# Shaping an antibody against a zinc finger protein from Segatella copri

The target was a CHC2-type zinc finger domain-containing protein from Segatella copri, possibly just one domain of it. The site was a mostly helical surface, rich in nonpolar side chains and edged by loops and a few acidic residues.

Target sequence: MDINEIKQVPIVDFLYILGIEPVKHKASGLWYHAPYRNDRNPSLRVSTDKNVWYDYGIARGGDIFNLAGGIHQQQ

Starting antibody Fv: VH: QVQLVQSGAEVKKPGASVKVSCKASGYLSILYRIHWVRQAPGQRLEWMGWILHHFNIIRYSQKFQDRVTITRDTSTTTAYMELSSLRSEDTAVYYCALVGGETGEKLKQIWGQGTMVTVSS VL: DIVMTQSPDSLAVSLGERATINCKSSQSLLRSLTGKNLLAWYQQKPGQPPNLLIYWASTRASGVPDRFSGSGSGTDFTLTISSLQAEDVAVYYCHQTEQLPWTFGGGTKVEIK

Folding the sequences together gives this model.
Amino acid sequence: MDINEIKQVPIVDFLYILGIEPVKHKASGLWYHAPYRNDRNPSLRVSTDKNVWYDYGIARGGDIFNLAGGIHQQQ
Amino acid sequence: QVQLVQSGAEVKKPGASVKVSCKASGYLSILYRIHWVRQAPGQRLEWMGWILHHFNIIRYSQKFQDRVTITRDTSTTTAYMELSSLRSEDTAVYYCALVGGETGEKLKQIWGQGTMVTVSS
Amino acid sequence: DIVMTQSPDSLAVSLGERATINCKSSQSLLRSLTGKNLLAWYQQKPGQPPNLLIYWASTRASGVPDRFSGSGSGTDFTLTISSLQAEDVAVYYCHQTEQLPWTFGGGTKVEIK
Repeated sequence: MDINEIKQVPIVDFLYILGIEPVKHKASGLWYHAPYRNDRNPSLRVSTDKNVWYDYGIARGGDIFNLAGGIHQQQ
Repeated sequence: QVQLVQSGAEVKKPGASVKVSCKASGYLSILYRIHWVRQAPGQRLEWMGWILHHFNIIRYSQKFQDRVTITRDTSTTTAYMELSSLRSEDTAVYYCALVGGETGEKLKQIWGQGTMVTVSS
Repeated sequence: DIVMTQSPDSLAVSLGERATINCKSSQSLLRSLTGKNLLAWYQQKPGQPPNLLIYWASTRASGVPDRFSGSGSGTDFTLTISSLQAEDVAVYYCHQTEQLPWTFGGGTKVEIK
């Protein structure tokens, strides 16, 4: 499995298989509680058309690998 | 059609370790989890942990986390479960199960044939 | 840990009759945001791995006959086999995936009367 095939996996589907669902559906994207920290407010935005995320609580974002890396560290 | 094939039965002495393999064959999506579940003779099923294969995200049952290690082969579709410091109460059939699915699709679940691990002195 | 309690431990039912199995969890399995109960039912025959019948309390898995149905919400759940067939002789387990560690019920053995 090469890195480009993994990058095409929708972040929404990746979060879903982890048992994580969005709490808000807005025109700006799907909003979640950040899964790698104790996030009281839904600060994590996922853009489905660009397949990227941004966490407004910590001013960091990225692709599916960055998200998976954050989740792996919090195991 | 996906199949899970597990490694063969093992007989171990107390204090040893066992490593059970679970190889998936057939067509697989990128998103799937491999679960490890055991069943002692006449007992209920007991969940040990899972791995999200291609992302190497792992979750363990707290009961086992000091003794169990779940890994995978980065070049194949094989997951491994190693249980250390074996005791007689670890005698059980160990199953792997594949759980996959995309948002909005029916849950897909495939079980391996099971691996009997016997721990005796 | 969420404790899963099944009743009865065993059940003898005549062919074609209804079998009812109950499962109670020590904590709610309902996710209020999604409305889903994270409760599954499994069938296990001797010498075989478990086979998924029902997930989300009431959704039948692919290939599962219509005679199997699940109901309930929160902490109280029921598996019903509307017309028992010979091939339904098995042990049935409920299983929760709301909270780690995921836990199973003690099982209910279903036999032909």

Every structure and binding effect described here was computed, and none was measured. Numbering runs sequentially along each chain. A script chose the substitutions, and each mutant was built on and compared with the current lead, initially the starting antibody.

## The heavy-chain loops over the helices

The first mutant was heavy-chain p.Leu31Thr/p.Tyr32Trp/p.Ile57Ala. In CDR-H1, Leu31 lay against target Val9, Asp13, Phe14 and Ile17, while Tyr32 grazed Ile17. In CDR-H2, Ile57 met target Phe14, Leu18 and Ile71. In the prediction, the trio seemed to diminish affinity sharply. No reliable pose emerged. Shrinking two nonpolar side chains may have left the helices poorly covered, though the bulkier tryptophan could also have contributed.

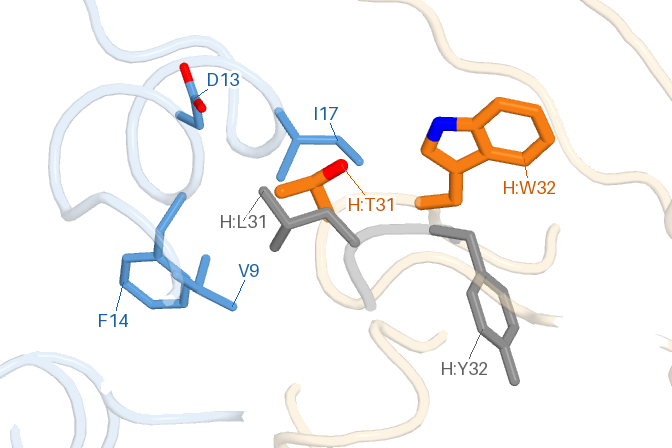
Heavy-chain p.Leu31Thr/p.Tyr32Trp laid onto the earlier pose, with old side chains gray, new ones orange, and target Val9, Asp13, Phe14 and Ile17 blue. Here and below, any dashes link polar atoms that lie close in one sampled model; the text follows the consensus of the predictions, so the two can differ.

Next came heavy-chain p.Leu52His/p.Gly104Leu with light-chain p.Ser32Phe. Leu52 touched target Phe14, Ile17 and Leu18; the other two had no lasting contact. For this variant, the interface was predicted to bind better, and it became the current lead. The pose shifted, with His52 resting on target Leu18 and light-chain Phe32 making no stable contact in this model. Leu104, in CDR-H3, packed against target Asp13 and Tyr16 and made a backbone hydrogen bond to Asp13. A leucine adding buried surface where glycine offered no side chain is a plausible explanation, but the three changes were not separated.

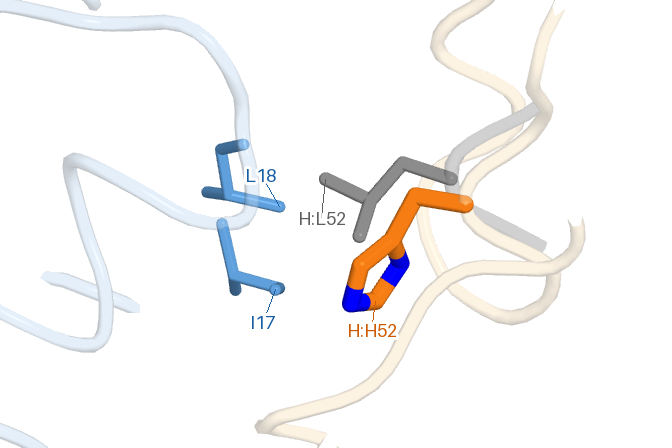
Heavy-chain p.Leu52His with target Ile17 and Leu18, the old binder laid onto the new pose.

Heavy-chain p.Leu31Phe/p.Tyr32Phe/p.Lys106Gln followed. Leu31 now covered target Val9, Asp13 and Ile17, Tyr32 still brushed Ile17, and Lys106 held no contact. This variant was computed to bind far less strongly than the current lead. It could not be placed with confidence. A rigid ring may have suited position 31 poorly, although any of the three could have been responsible.

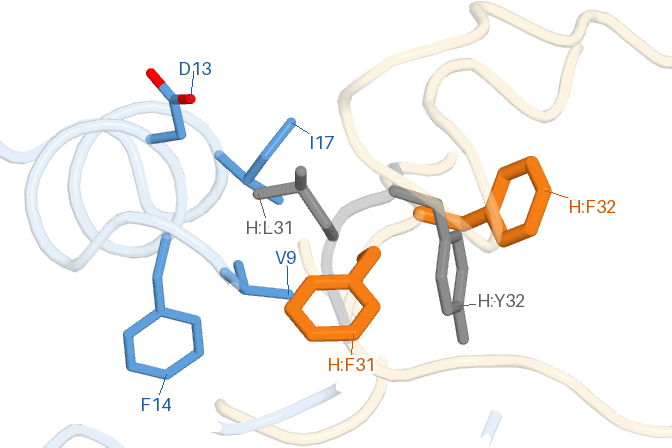
Heavy-chain p.Leu31Phe/p.Tyr32Phe beside target Val9, Asp13, Phe14 and Ile17.

## The margins of the interface

Heavy-chain p.Tyr32Phe was then paired with light-chain p.Glu98Lys. The tyrosine only skimmed target Ile17, and the CDR-L3 glutamate had no regular partner. With both in place, predicted binding rose, and the pair was kept. Phe32 remained a glancing contact and Lys98 made none, but light-chain Arg31 gained packing on target Tyr16. The effect may have been indirect. It also suggested that heavy-chain Phe32 alone had not caused the previous mutant's drop.

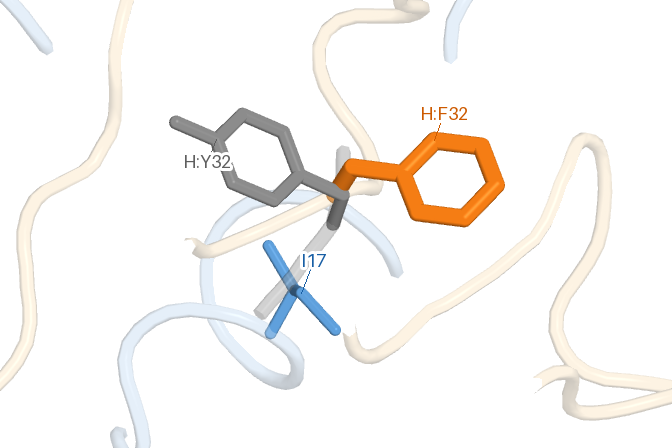
Heavy-chain p.Tyr32Phe next to target Ile17.

Light-chain p.Leu30Arg changed a CDR-L1 residue that did not engage the target. The binder bearing it was expected to stick better than the current lead, and took its place. Arg30 made no steady contact either, while heavy-chain Leu104 gained one with target Ile17. A subtle resettling of the loops is possible, but the arginine's own contacts offered no explanation.

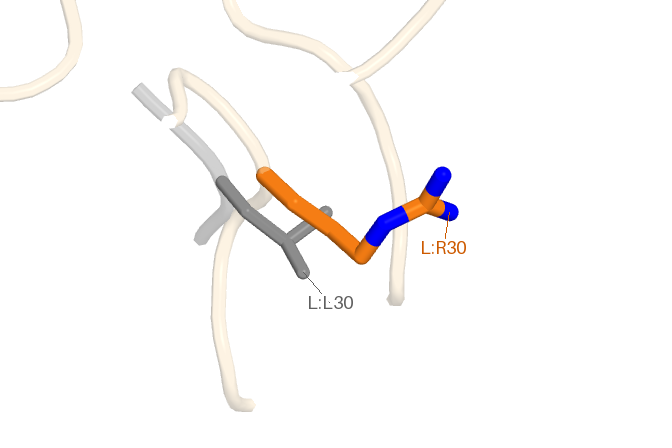
Light-chain p.Leu30Arg, with no target residue near enough to be drawn.

## The N-terminal patch and the central helices

Heavy-chain p.Ile30Asn replaced a side chain nestled among target Met1, Ile6 and Val9. Edited this way, the binder was predicted to bind much less strongly. Asn30 held none of those contacts, and neighbouring Leu31 moved off target Val9 and Asp13 toward Ile6. A polar amide was probably a poor match for three greasy side chains that offer it little hydrogen bonding.

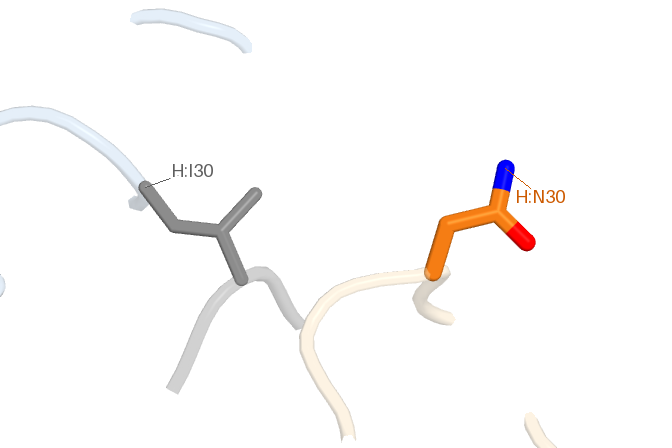
Heavy-chain p.Ile30Asn, the old binder laid onto the new pose, with no target residue close enough to show.

In heavy-chain p.Tyr27Val/p.Arg33Lys/p.Phe55Tyr, three contacting residues changed. Tyr27 and Arg33 lay on target Met1 and Ile17 respectively, each hydrogen-bonding to its partner's backbone. Phe55 sat against target Phe14, Phe65 and Ala68. The combination seemed to diminish modelled affinity greatly. Lys33 preserved both of arginine's interactions, but Val27 lost Met1. In a shifted pose, Tyr55 kept Phe14, left Phe65 for Leu18, Ile71 and His72, and hydrogen-bonded to the Ala68 backbone. The new bond apparently could not make up for the disturbed packing.

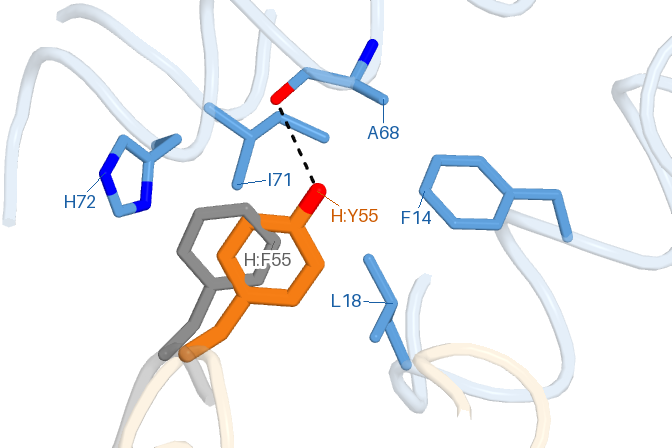
Heavy-chain p.Phe55Tyr with target Phe14, Leu18, Ala68, Ile71 and His72, the old binder laid onto the new pose.

Heavy-chain p.Leu104Phe altered the residue spanning target Asp13, Tyr16 and Ile17. For this variant, the computed interface bound worse. Phe104 retained only Asp13. Those three residues share one face of a helix, which a branched leucine probably followed more closely than a flat ring could.

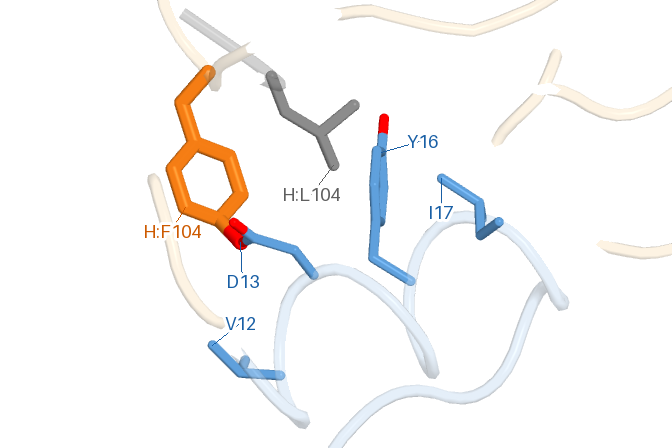
Heavy-chain p.Leu104Phe by target Val12, Asp13, Tyr16 and Ile17.

The next mutant was heavy-chain p.His54Tyr/p.Thr103Gly. His54 leaned on target Ile6, and Thr103 by then had no persistent contact. Its predicted binding was much weaker than the current lead's. Tyr54 met target Met1 instead, and Gly103 just reached Asp13. Heavy-chain Leu31 lost target Asp13 and Ile17, and His52 lost Phe14. Either the larger ring or a more flexible CDR-H3 could have loosened the centre.

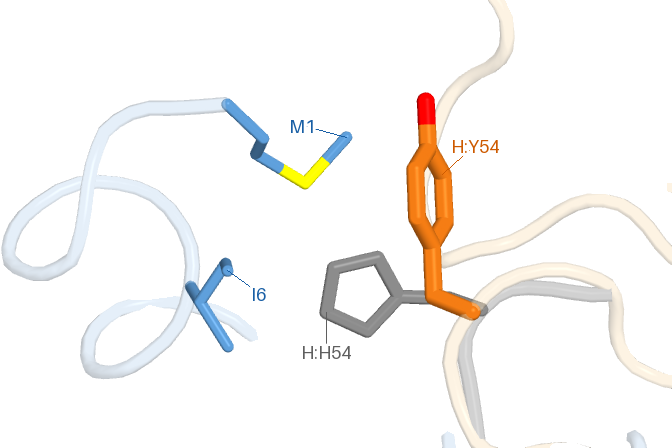
Heavy-chain p.His54Tyr near target Met1 and Ile6.

Heavy-chain p.Ser29Lys/p.Ile57Leu was combined with light-chain p.Arg31Phe. Ser29 touched target Met1, and Ile57 met Leu18, Ile71 and His72. Arg31 packed on target Tyr16 and Glu21, forming a salt bridge with the latter. With these in place, predicted binding fell steeply. The model gave no dependable pose. Phenylalanine cannot form that salt bridge, making it one suspect among three.

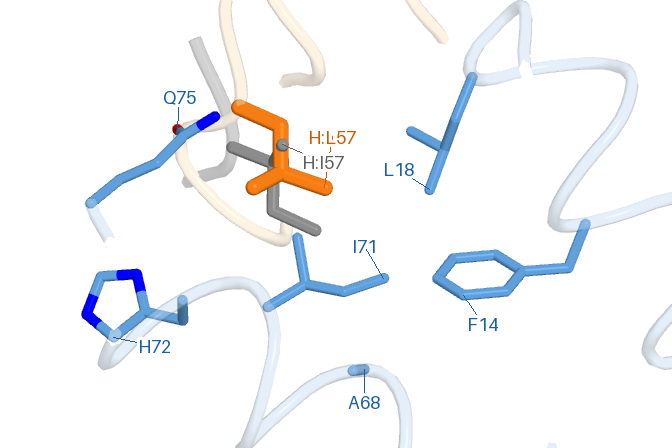
Heavy-chain p.Ile57Leu amid target Phe14, Leu18, Ala68, Ile71, His72 and Gln75.

Heavy-chain p.Leu31Ile swapped the leucine on target Val9, Asp13 and Ile17 for its isomer. The binder bearing it was predicted to stick far worse than the current lead. Ile31 only grazed target Glu5, Val9 and Ile17, while heavy-chain Ile30, His52 and Phe55 lost Val9, Phe14 and Phe65 respectively. Isoleucine branches closer to the backbone, so shape probably mattered here as well as hydrophobicity.

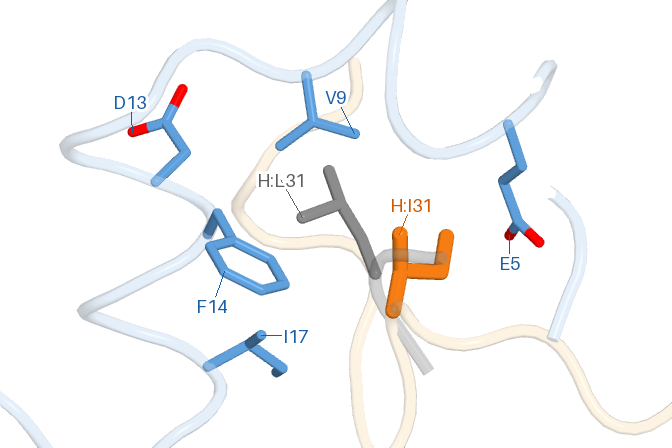
Heavy-chain p.Leu31Ile with target Glu5, Val9, Asp13, Phe14 and Ile17.

Heavy-chain p.Leu31Phe/p.Asn56Gly changed the same leucine along with an asparagine that rested on target His72 and made a backbone hydrogen bond to Gln75. So edited, the binder was expected to bind far less strongly. Phe31 kept Val9 and Ile17 but not Asp13, and Gly56 lost both partners. Several neighbouring contacts rearranged as they had with Ile31, hinting again at a need for leucine's shape, though the glycine may have shared the cost.

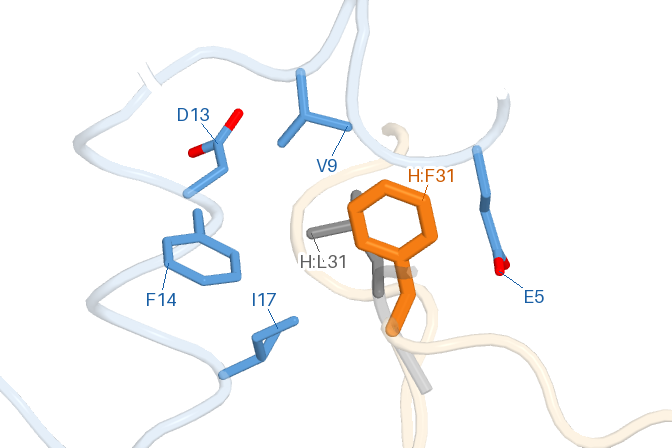
Heavy-chain p.Leu31Phe with target Glu5, Val9, Asp13, Phe14 and Ile17.

## The light-chain side and CDR-H3

Heavy-chain p.Ser29Gly was joined by light-chain p.Phe32Ile/p.Leu38Ser. Ser29 touched target Met1, Phe32 had by now settled on Pro22 and Lys24, and Leu38 brushed Tyr16. The set seemed to diminish computed affinity. Gly29 lost Met1, Ile32 merely skimmed target Glu21, and Ser38 still brushed Tyr16. Rings stack well on proline, so losing Phe32 may have been part of the cost.

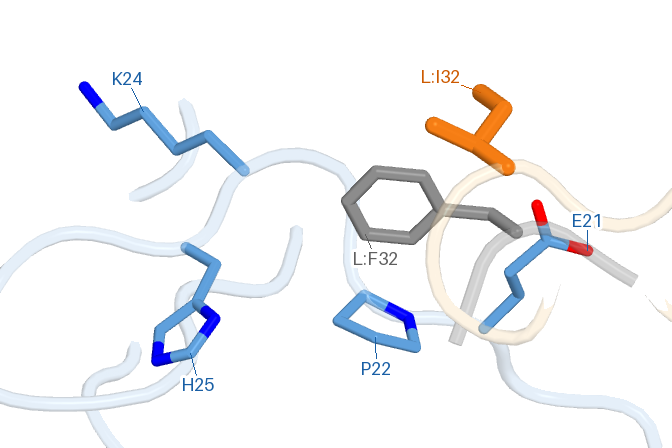
Light-chain p.Phe32Ile near target Glu21, Pro22, Lys24 and His25.

Heavy-chain p.Tyr27Leu came with light-chain p.Arg31Leu. Tyr27 held target Met1 by packing and a hydrogen bond, and Arg31 engaged Tyr16 and Glu21. For this variant, the interface was predicted to bind far worse. No trustworthy pose was found. Leucine's side chain can supply neither a hydrogen bond nor a salt bridge, so both ends of the interface may have lost an anchor.

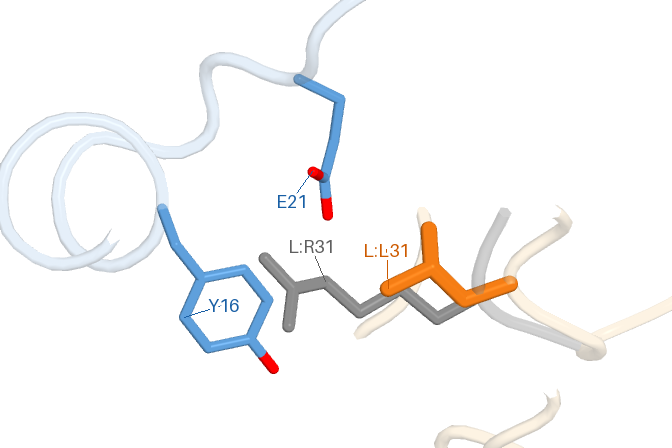
Light-chain p.Arg31Leu laid onto the earlier pose, with target Tyr16 and Glu21.

Heavy-chain p.Glu105Ile and light-chain p.Leu38Asn replaced a residue with no steady contact and one that barely reached target Tyr16. The variant was modelled to bind much less strongly than the current lead. Neither new residue engaged the target, yet the pose moved, and heavy-chain Ile30 left target Met1, Ile6 and Val9 for Phe14. The old residues may have supported the loops, but their contacts did not account for so large an effect.

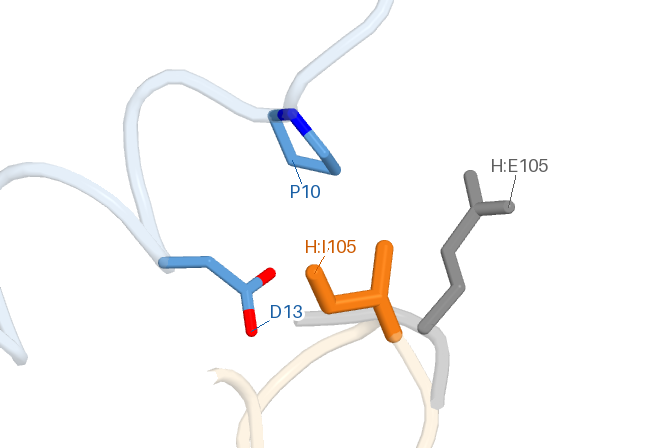
Heavy-chain p.Glu105Ile with target Pro10 and Asp13, the old binder laid onto the new pose.

## The whole interface

The best design carried heavy-chain p.Tyr32Phe/p.Leu52His/p.Gly104Leu and light-chain p.Leu30Arg/p.Ser32Phe/p.Glu98Lys. It was predicted to bind far better than the starting antibody, with a confidently modelled interface.

Final sequence: VH: QVQLVQSGAEVKKPGASVKVSCKASGYLSILFRIHWVRQAPGQRLEWMGWIHHHFNIIRYSQKFQDRVTITRDTSTTTAYMELSSLRSEDTAVYYCALVGGETLEKLKQIWGQGTMVTVSS VL: DIVMTQSPDSLAVSLGERATINCKSSQSLRRFLTGKNLLAWYQQKPGQPPNLLIYWASTRASGVPDRFSGSGSGTDFTLTISSLQAEDVAVYYCHQTKQLPWTFGGGTKVEIK

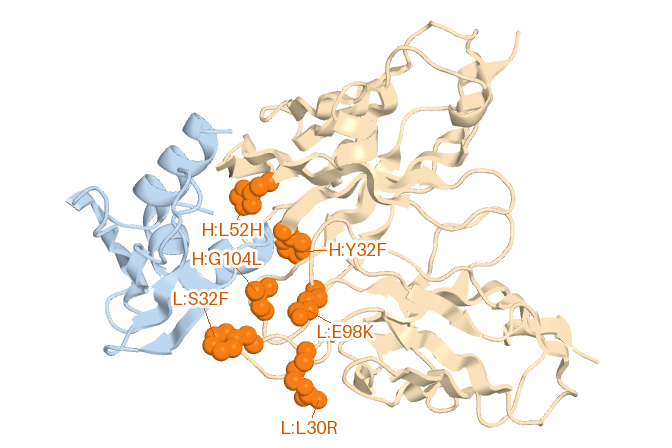
The final complex, target pale blue and binder pale orange, with side chains that differ from the start as orange spheres.

The predictions favored closely fitted aliphatic side chains on the heavy chain: Ile30 on target Met1, Ile6 and Val9, Leu31 on Val9, Asp13 and Ile17, and Leu104 on Asp13, Tyr16 and Ile17. Single substitutions supported each of these.

With evidence only from combined changes, they also favored heavy-chain Phe55 and Ile57 over the nonpolar surface around target Phe14, Leu18, Phe65 and Ile71. At the edges, they favored a hydrogen-bonding ring at heavy-chain 27 for target Met1, a positive charge at light-chain 31 for Glu21, and an aromatic at light-chain 32 for Pro22. Light-chain Arg30 helped the prediction without a direct contact.

The changes to avoid, by these predictions, were a polar residue at heavy-chain 30, any of the tested replacements for Leu31, phenylalanine at 104, and combinations that stripped the polar anchors from the edges.